# Fitting a nanobody to a TfoX domain

How can a binder cover oily side chains while also satisfying the charges and backbone groups around them? That is the problem posed by this site on a TfoX N-terminal domain-containing protein from Balneolaceae, where strands bearing methionine and phenylalanine lie beside acidic loops.

Target sequence: MSYNSKLEDRIDHFFIDNELLEKKKQMGGVGWLINGNMCFGIFEDLLVVRFEESIARSLVSKKGVSLFEQEQDDLNGFISLEPIIYNNNKAFRKFLTHSFDYTSTLPAKEHDDTRNLDLDL

Starting nanobody, numbered sequentially along the chain rather than by an antibody scheme: QVQLQESGGGLVQAGGSLRLSCTTSGFTFSLNKVSWFRQAPGEEREFVGAIRLSDGSTYYADSVKGRFTISRDNAKNTFYLQMNSLKTEDTAVYYCAAGDSGTIRSKLFFFWDYWGQGTQVTVSS

Computed backbone of the complex, before any changes:
């Protein structure tokens, strides 16, 4: 696994006892989902968070904030936060809380035939 | 809500070719991207490649680049995975996946919103 495990522990602690988030792991990253919708995750040392697309675009003018995976023509609600951003605990909590609130408004994904034990669909 | 259905899997000899299809249905007007993943027994689900719906651009995993091609039926909700020069290590269940937003370069399965049931591809030596 090549992602920041200390950041994973911080996120787990911040959302302790939260029953809406489902964590999924893969080599190279970890993601937290709400009703099947990707909310936030960790890729290497980047904290990736989901927002409404226009809000995400407005945030990337700030140093340490960029669009996740840099496809200019992809309308993309995901932004990457560098350590300079998420090492500030106030910013860390604010970004995660706002991402959680936004993603909670999205329609549930109805894909449920992968309810097997090994994280496959 | 979007439904995906794969078809076209089967048994093929190494060096051969096979074309998989993915038919999309439901509220597909919001879809931005379609991809193929595969999973061999005991392995994690592996990204194979993807196509962006807005411009048709594609992105492939290094292990299949030059051998596999993703295409879209112009008038239909069908996407294809053309697999050429197949190897025994290509044996897997192949899944079609789709998403409402984000890059086609995301190799992590949890960035893809909708998933099909999978179709088995077996490459015999």
């Amino acid at each position: 696994m090549s992602y920041n495990s200390k950041l994973e522990d911080r996120i787990d602690h911040f959302f302790i006892d939260n029953e809406l988030l489902e964590k999924k792991k893969q080599m190279g990253g970890v993601g937290w989902l709400i009703n099947g919708n990707m909310c936030f995750g960790i890729f290497e040392d980047l904290l990736v968070v989901r927002f409404e697309e226009s809000i995400a675009r407005s945030l990337v003018s700030k140093k340490g904030v960029s669009l996740f995976e840099q496809e200019q023509d992809d309308l993309n609600g995901f932004i990457s936060l560098e350590p300079i951003i998420y090492n500030n605990n106030k910013a860390f909590r604010k970004f995660l809380t706002h991402s959680f609130d936004y993603t909670s408004t999205l329609p549930a994904k109805e894909h449920d035939d992968t309810r097997n034990l090994d994280l496959d669909l | 809500q979007v439904q995906l259905q794969e078809s076209g899997g089967g048994l093929v000899q190494a060096g051969g070719s096979l074309r998989l299809s993915c038919t999309t249905s439901g509220f597909t007007f919001s879809l931005n991207k379609v991809s193929w993943f595969r999973q061999a027994p005991g392995e994690e689900r592996e990204f194979v490649g993807a196509i962006r719906l807005s411009d048709g651009s594609t992105y492939y995993a290094d292990s299949v680049k030059g051998r596999f091609t993703i295409s879209r039926d112009n008038a239909k909700n069908t996407f294809y995975l053309q697999m050429n020069s197949l190897k025994t290590e290509d044996t897997a269940v192949y899944y079609c996946a789709a998403g409402d937003s984000g890059t086609i370069r995301s190799k992590l399965f949890f960035f893809w919103d909708y998933w099909g049931q999978g179709t088995q591809v077996t490459v015999s030596s």

All structures and binding outcomes here are computed, and none has been checked by experiment. Each variant makes one swap in the working design, the highest-ranked nanobody so far.

## 1. Arg52 to Glu

Problem: What happens when the charge in the binder's CDR2 is reversed by swapping Arg52 to Glu?

Solution: The variant ranks lower, so Arg52 stays. Arginine forms salt bridges with target Glu71 and Asp74, whereas the glutamate variant cannot be placed reliably on the target. Repulsion between acidic side chains is a likely cause.

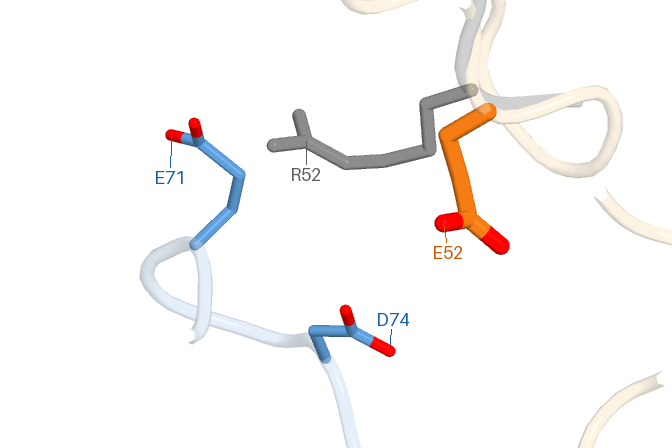
Arg52 to Glu is shown with the old side chain gray, the new one orange and target Glu71 and Asp74 blue. These views use one predicted model apiece and draw its polar contacts as dashes; the text counts only contacts that most of the models share.

## 2. Gly102 to Gln

Problem: How does the binder respond to swapping Gly102 to Gln in CDR3?

Solution: Predicted binding is weaker, and glycine is kept. Gly102 only grazes target Asp74, Leu75 and Asn76. With glutamine, no trustworthy arrangement of the complex emerges, so crowding or a changed loop shape can only be suspected.

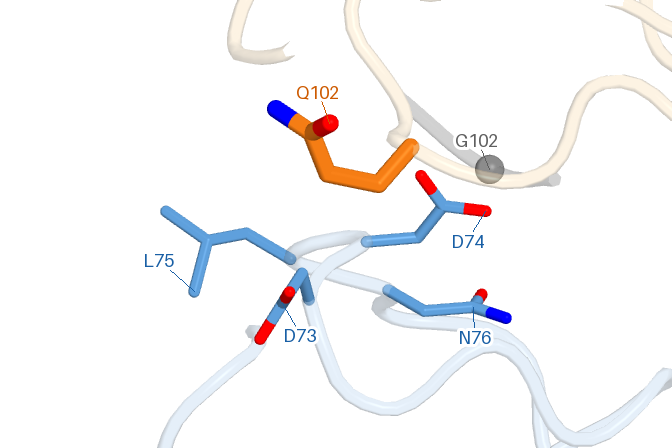
Gly102 to Gln is overlaid on the earlier design's pose beside target Asp73, Asp74, Leu75 and Asn76.

## 3. Lys107 to Val

Problem: What follows from swapping Lys107 to Val, a short hydrophobic residue, in CDR3?

Solution: This swap is predicted to weaken binding and is dropped. Lysine makes only glancing contact with target Gln26, and the variant has no dependable pose. The contacts do not explain the loss, though branched valine may suit the loop's backbone less well.

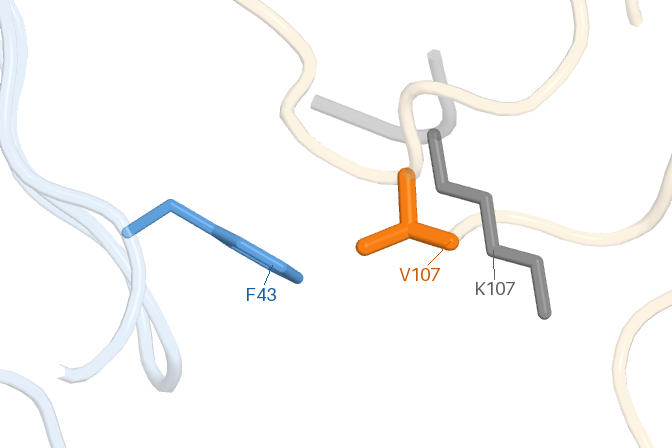
Lys107 to Val appears with target Phe43.

## 4. Leu108 to Phe

Problem: How does swapping Leu108 to Phe, which adds a ring to CDR3, affect the ranking?

Solution: The variant ranks higher and becomes the working design. Leucine rests against target Gln26 and Phe43; phenylalanine keeps both and also reaches Gly28 and Gly29. Glycines leave backbone exposed, which a flat ring plausibly covers better. Elsewhere, the backbone of binder Lys107 gains a hydrogen bond to target Gln26, while binder Arg52 stops packing against target Asp74.

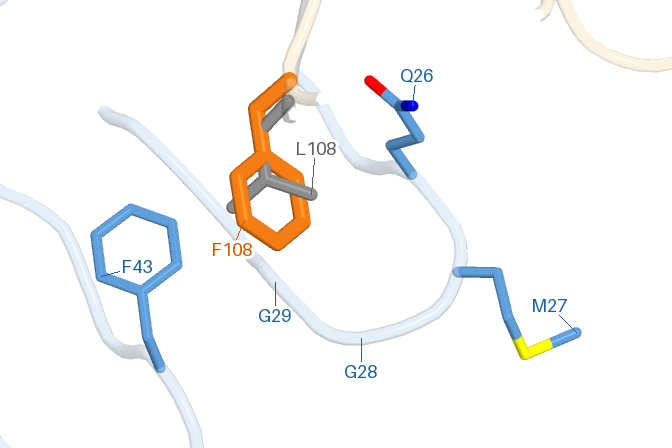
Leu108 to Phe is drawn with target Gln26, Met27, Gly28, Gly29 and Phe43.

## 5. Thr103 to Ser

Problem: Swapping Thr103 to Ser removes a methyl group from CDR3. What is the effect?

Solution: Predicted binding is far stronger, and Ser103 is carried forward. Both residues lie against target Glu69, but serine also hydrogen-bonds to its backbone. Binder Ser101 gains a hydrogen bond to the target Gly77 backbone, binder Arg45 gains a backbone hydrogen bond to target Gln26, and binder Arg52 again packs against target Asp74. Losing the methyl may let the hydroxyl and its loop settle more favorably.

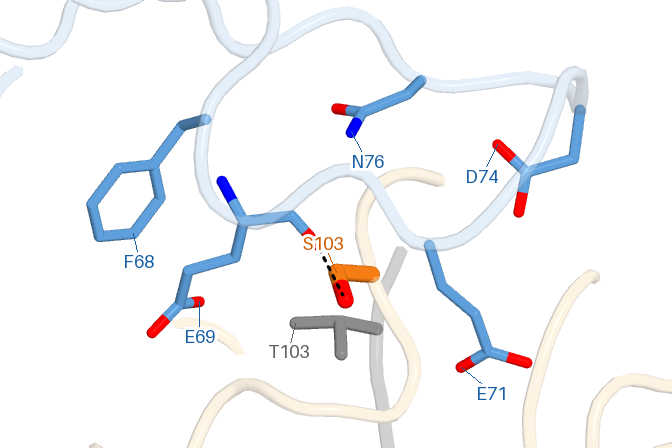
Thr103 to Ser is shown among target Phe68, Glu69, Glu71, Asp74 and Asn76.

## 6. Gly102 to Ile

Problem: How does a hydrophobic swap, Gly102 to Ile, fare in the updated CDR3?

Solution: It ranks far lower and is discarded. Glycine now makes a backbone-to-backbone hydrogen bond with target Leu75, while isoleucine holds no consistent target contact. The binder's hydrogen bonds from Ser101 to target Gly77 and from Arg45 to target Gln26 vanish, as does packing between binder Tyr95 and target Leu117. As with glutamine, a side chain here probably distorts the loop.

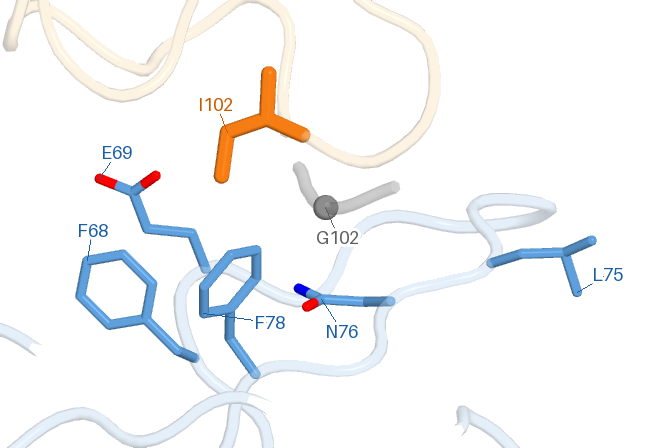
Gly102 to Ile appears with target Phe68, Glu69, Leu75, Asn76 and Phe78.

## 7. Asp113 to Gln

Problem: What does removing a CDR3 charge by swapping binder Asp113 to Gln do?

Solution: The ranking is about the same, and aspartate remains. Its packing against target Lys109 gives way to faint contacts with Gly36, Asn37, Arg50 and Lys109. Binder Phe110 picks up target Gly29, while binder Tyr95 loses target Leu117. This charge appears dispensable.

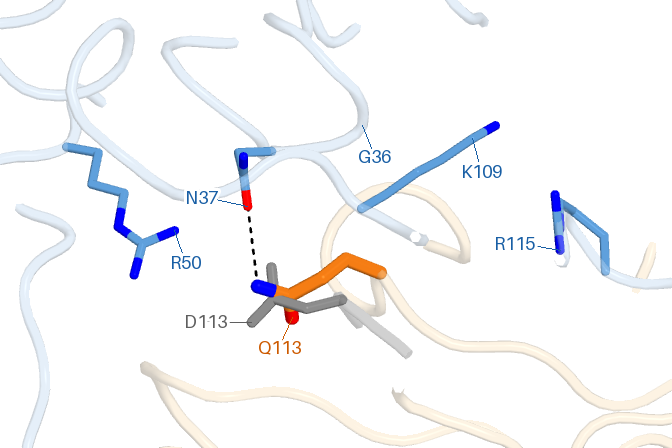
Asp113 to Gln is drawn with target Gly36, Asn37, Arg50, Lys109 and Arg115.

## 8. Phe109 to Tyr

Problem: What comes of adding a hydroxyl to CDR3 by swapping Phe109 to Tyr?

Solution: Predicted binding is essentially unchanged, so Phe109 stays. Both residues lie against target Lys24 and Gln26 and hydrogen-bond to Gln26 through their backbone. Tyrosine also reaches target His111, apparently to little benefit.

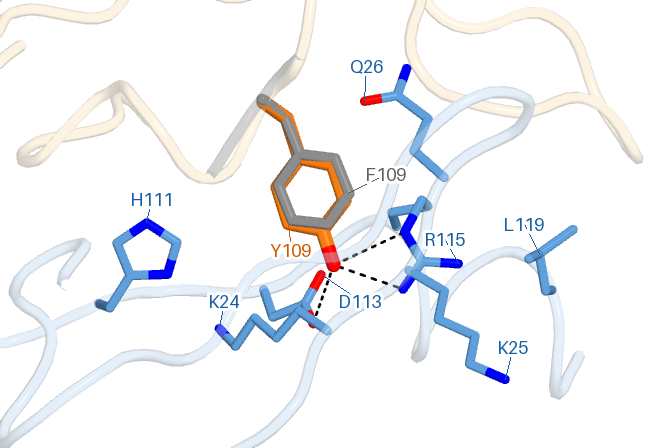
Phe109 to Tyr is shown with target residues including Lys24, Gln26 and His111.

## 9. Ser101 to Asn

Problem: Swapping Ser101 to Asn trades a CDR3 hydroxyl for an amide. Where does this variant rank?

Solution: It ranks higher, and Asn101 joins the working design. Serine hydrogen-bonds to target Glu53 and the Gly77 backbone. Asparagine gives up Glu53, keeps the Gly77 bond and packs against target Phe78. The added packing may outweigh both that loss and the loss of binder Arg45's backbone bond to target Gln26.

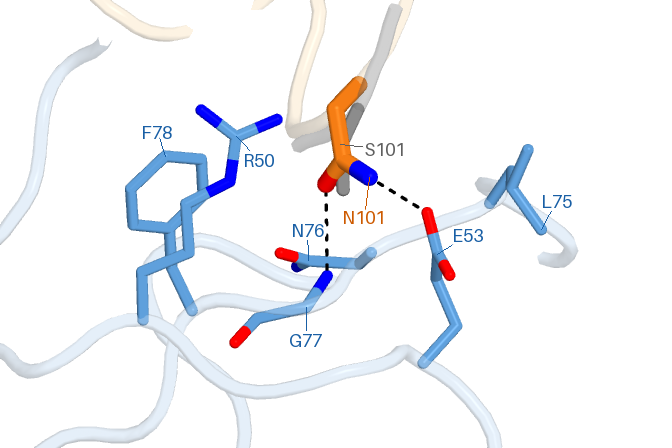
Ser101 to Asn appears with target residues including Glu53, Gly77 and Phe78.

## 10. Phe111 to Tyr

Problem: How does the binder fare when another CDR3 ring is swapped, Phe111 to Tyr?

Solution: Predicted binding is far weaker, so phenylalanine is retained. Phe111 sits among target Met38, Phe43, Phe68 and Phe78; tyrosine contacts Val48 in place of Phe43. Binder Phe110 also loses target Phe43, and the binder's backbone bond to target Gln26 from Lys107 is replaced by one from Arg45. Burying a hydroxyl in this oily pocket is probably costly.

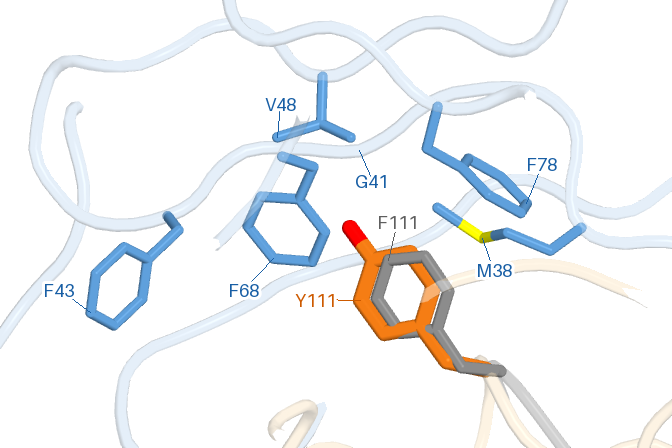
Phe111 to Tyr is drawn with target Met38, Gly41, Phe43, Val48, Phe68 and Phe78.

## 11. Lys107 to Arg

Problem: What happens with Lys107 to Arg, a swap between positive residues in CDR3?

Solution: The variant ranks about level, and lysine stays. Either residue hydrogen-bonds to target Gln26 through its backbone. Set beside the valine result, this suggests a preference for a long or positive side chain, without separating the two properties.

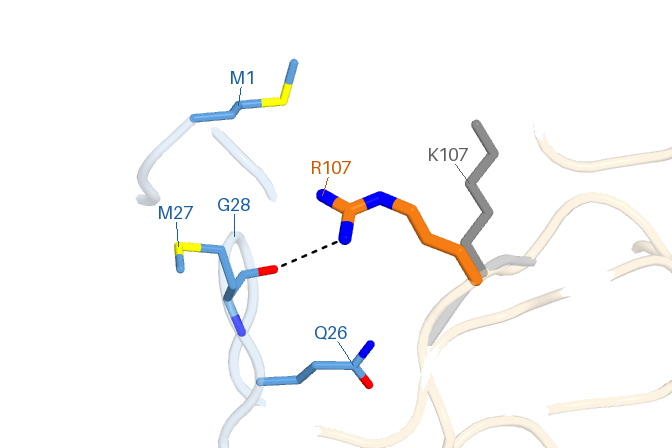
Lys107 to Arg is shown with target Met1, Gln26, Met27 and Gly28.

## 12. Phe29 to Ser

Problem: What is the effect of removing a ring from CDR1 by swapping Phe29 to Ser?

Solution: Predicted binding hardly moves, and the swap is not adopted. Neither residue keeps a contact with the target, which probably explains the indifference. Binder Ser103 gains a hydrogen bond to target Glu71 without lifting the rank.

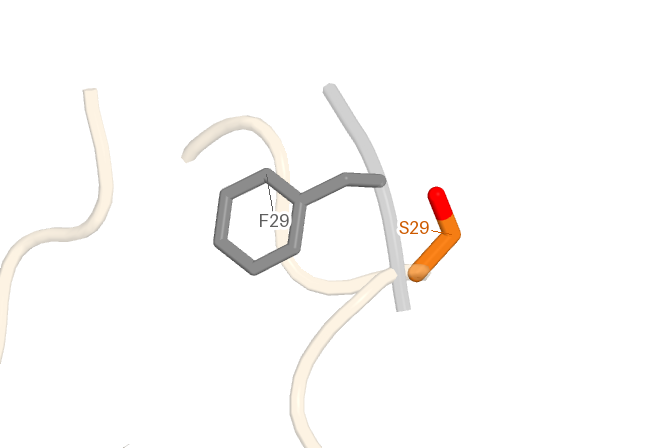
Phe29 to Ser is shown with no target residue near enough to draw.

## 13. Gly102 to Asn

Problem: Asparagine can often adopt glycine-like turns. How does Gly102 to Asn rank?

Solution: It ranks far lower, leaving glycine in place. Asparagine packs against target Asp74 but loses the backbone bond to Leu75, and binder Asn101 lets go of target Gly77 and Phe78. Binder Ser103 loses its bond to the target Glu69 backbone, although it and Ser106 form other bonds to that residue. Together, the swaps at position 102 suggest that the loop needs glycine's small size or flexibility.

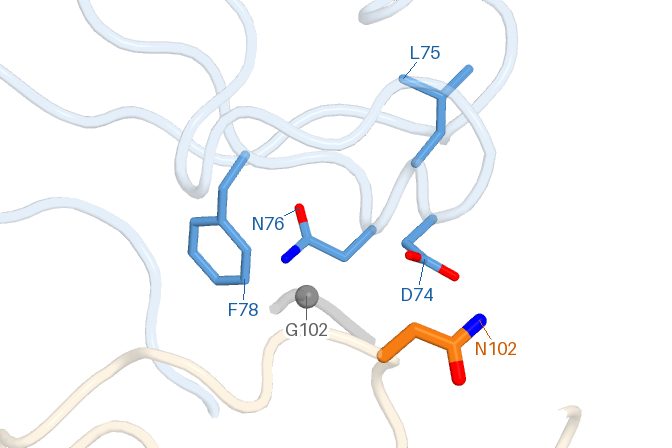
Gly102 to Asn appears with target Asp74, Leu75, Asn76 and Phe78.

## 14. Asp100 to Tyr

Problem: What follows from swapping Asp100 to Tyr, an acid for an aromatic residue in CDR3?

Solution: The swap is predicted to weaken binding greatly and is rejected. Aspartate forms a salt bridge with target Lys109, which tyrosine merely brushes. Binder Asn101 shifts from target Gly77 and Phe78 to Leu75, while binder Ser103 gains a bond to target Glu71. The salt bridge may both attract the target and position the neighboring residue.

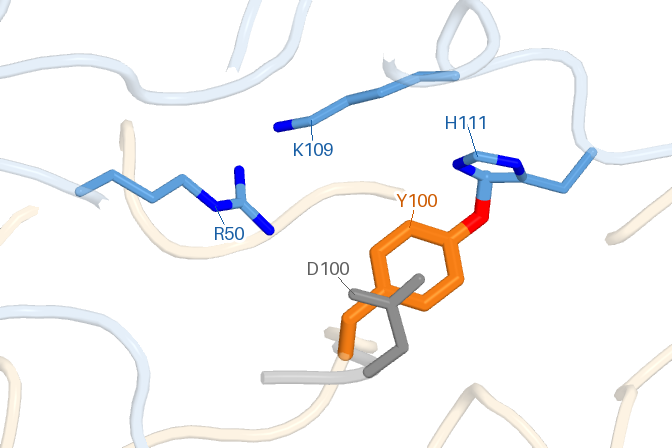
Asp100 to Tyr is drawn with target Arg50, Lys109 and His111.

## 15. Asn101 to Lys

Problem: How does adding a positive charge to CDR3 by swapping Asn101 to Lys turn out?

Solution: Predicted binding is much weaker, so Asn101 remains. Lysine forms a salt bridge with target Glu53 but abandons Gly77 and Phe78. Binder Gly102 loses its bond to target Leu75, and binder Phe110 loses target Lys25. Binder Ser103 and Ile104 gain hydrogen bonds to target Glu71, but the new contacts seem not to repay the loss of a close backbone fit.

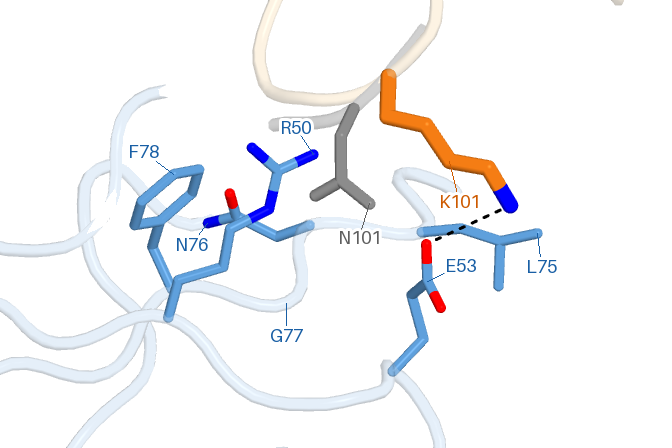
Asn101 to Lys is shown with target residues including Glu53, Leu75, Gly77 and Phe78.

## What the predictions favor

The best design overall combines Leu108 to Phe, Thr103 to Ser and Ser101 to Asn, and it ranks far higher than the start.

Final sequence: QVQLQESGGGLVQAGGSLRLSCTTSGFTFSLNKVSWFRQAPGEEREFVGAIRLSDGSTYYADSVKGRFTISRDNAKNTFYLQMNSLKTEDTAVYYCAAGDNGSIRSKFFFFWDYWGQGTQVTVSS

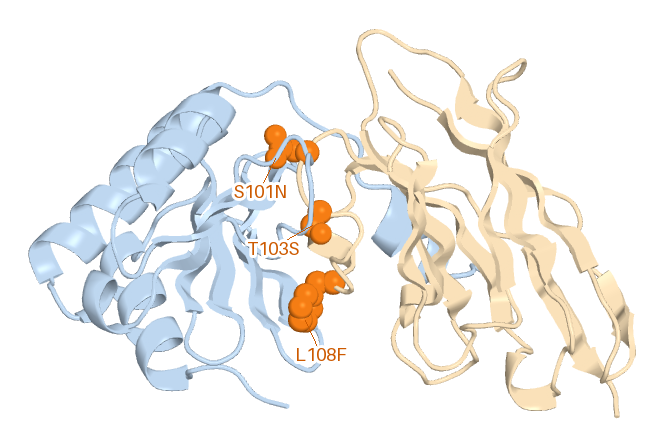
The final complex shows the target in pale blue, the binder in pale orange and the side chains that differ from the start as orange spheres.

CDR3 carries most of the modelled interface. The predictions favor aromatic rings at binder positions 108 to 111, covering the target's strands around Gln26, Met38 and Phe43. Position 109 accepts tyrosine, whereas position 111 favors phenylalanine.

Along the target's acidic loop, they favor compact binder residues that hydrogen-bond to backbone: Asn101, Gly102 and Ser103. Complementary charges surround these, pairing binder Arg52 with target Asp74, binder Arg105 with target Glu71, and binder Asp100 with target Lys109. Binder position 107 takes lysine or arginine, and positions 29 and 113 tolerate the swaps tried.

The predictions argue against an acid at binder position 52, tyrosine in place of the acid at 100, lysine at 101, a side chain at 102, valine at 107 and a ring hydroxyl at 111.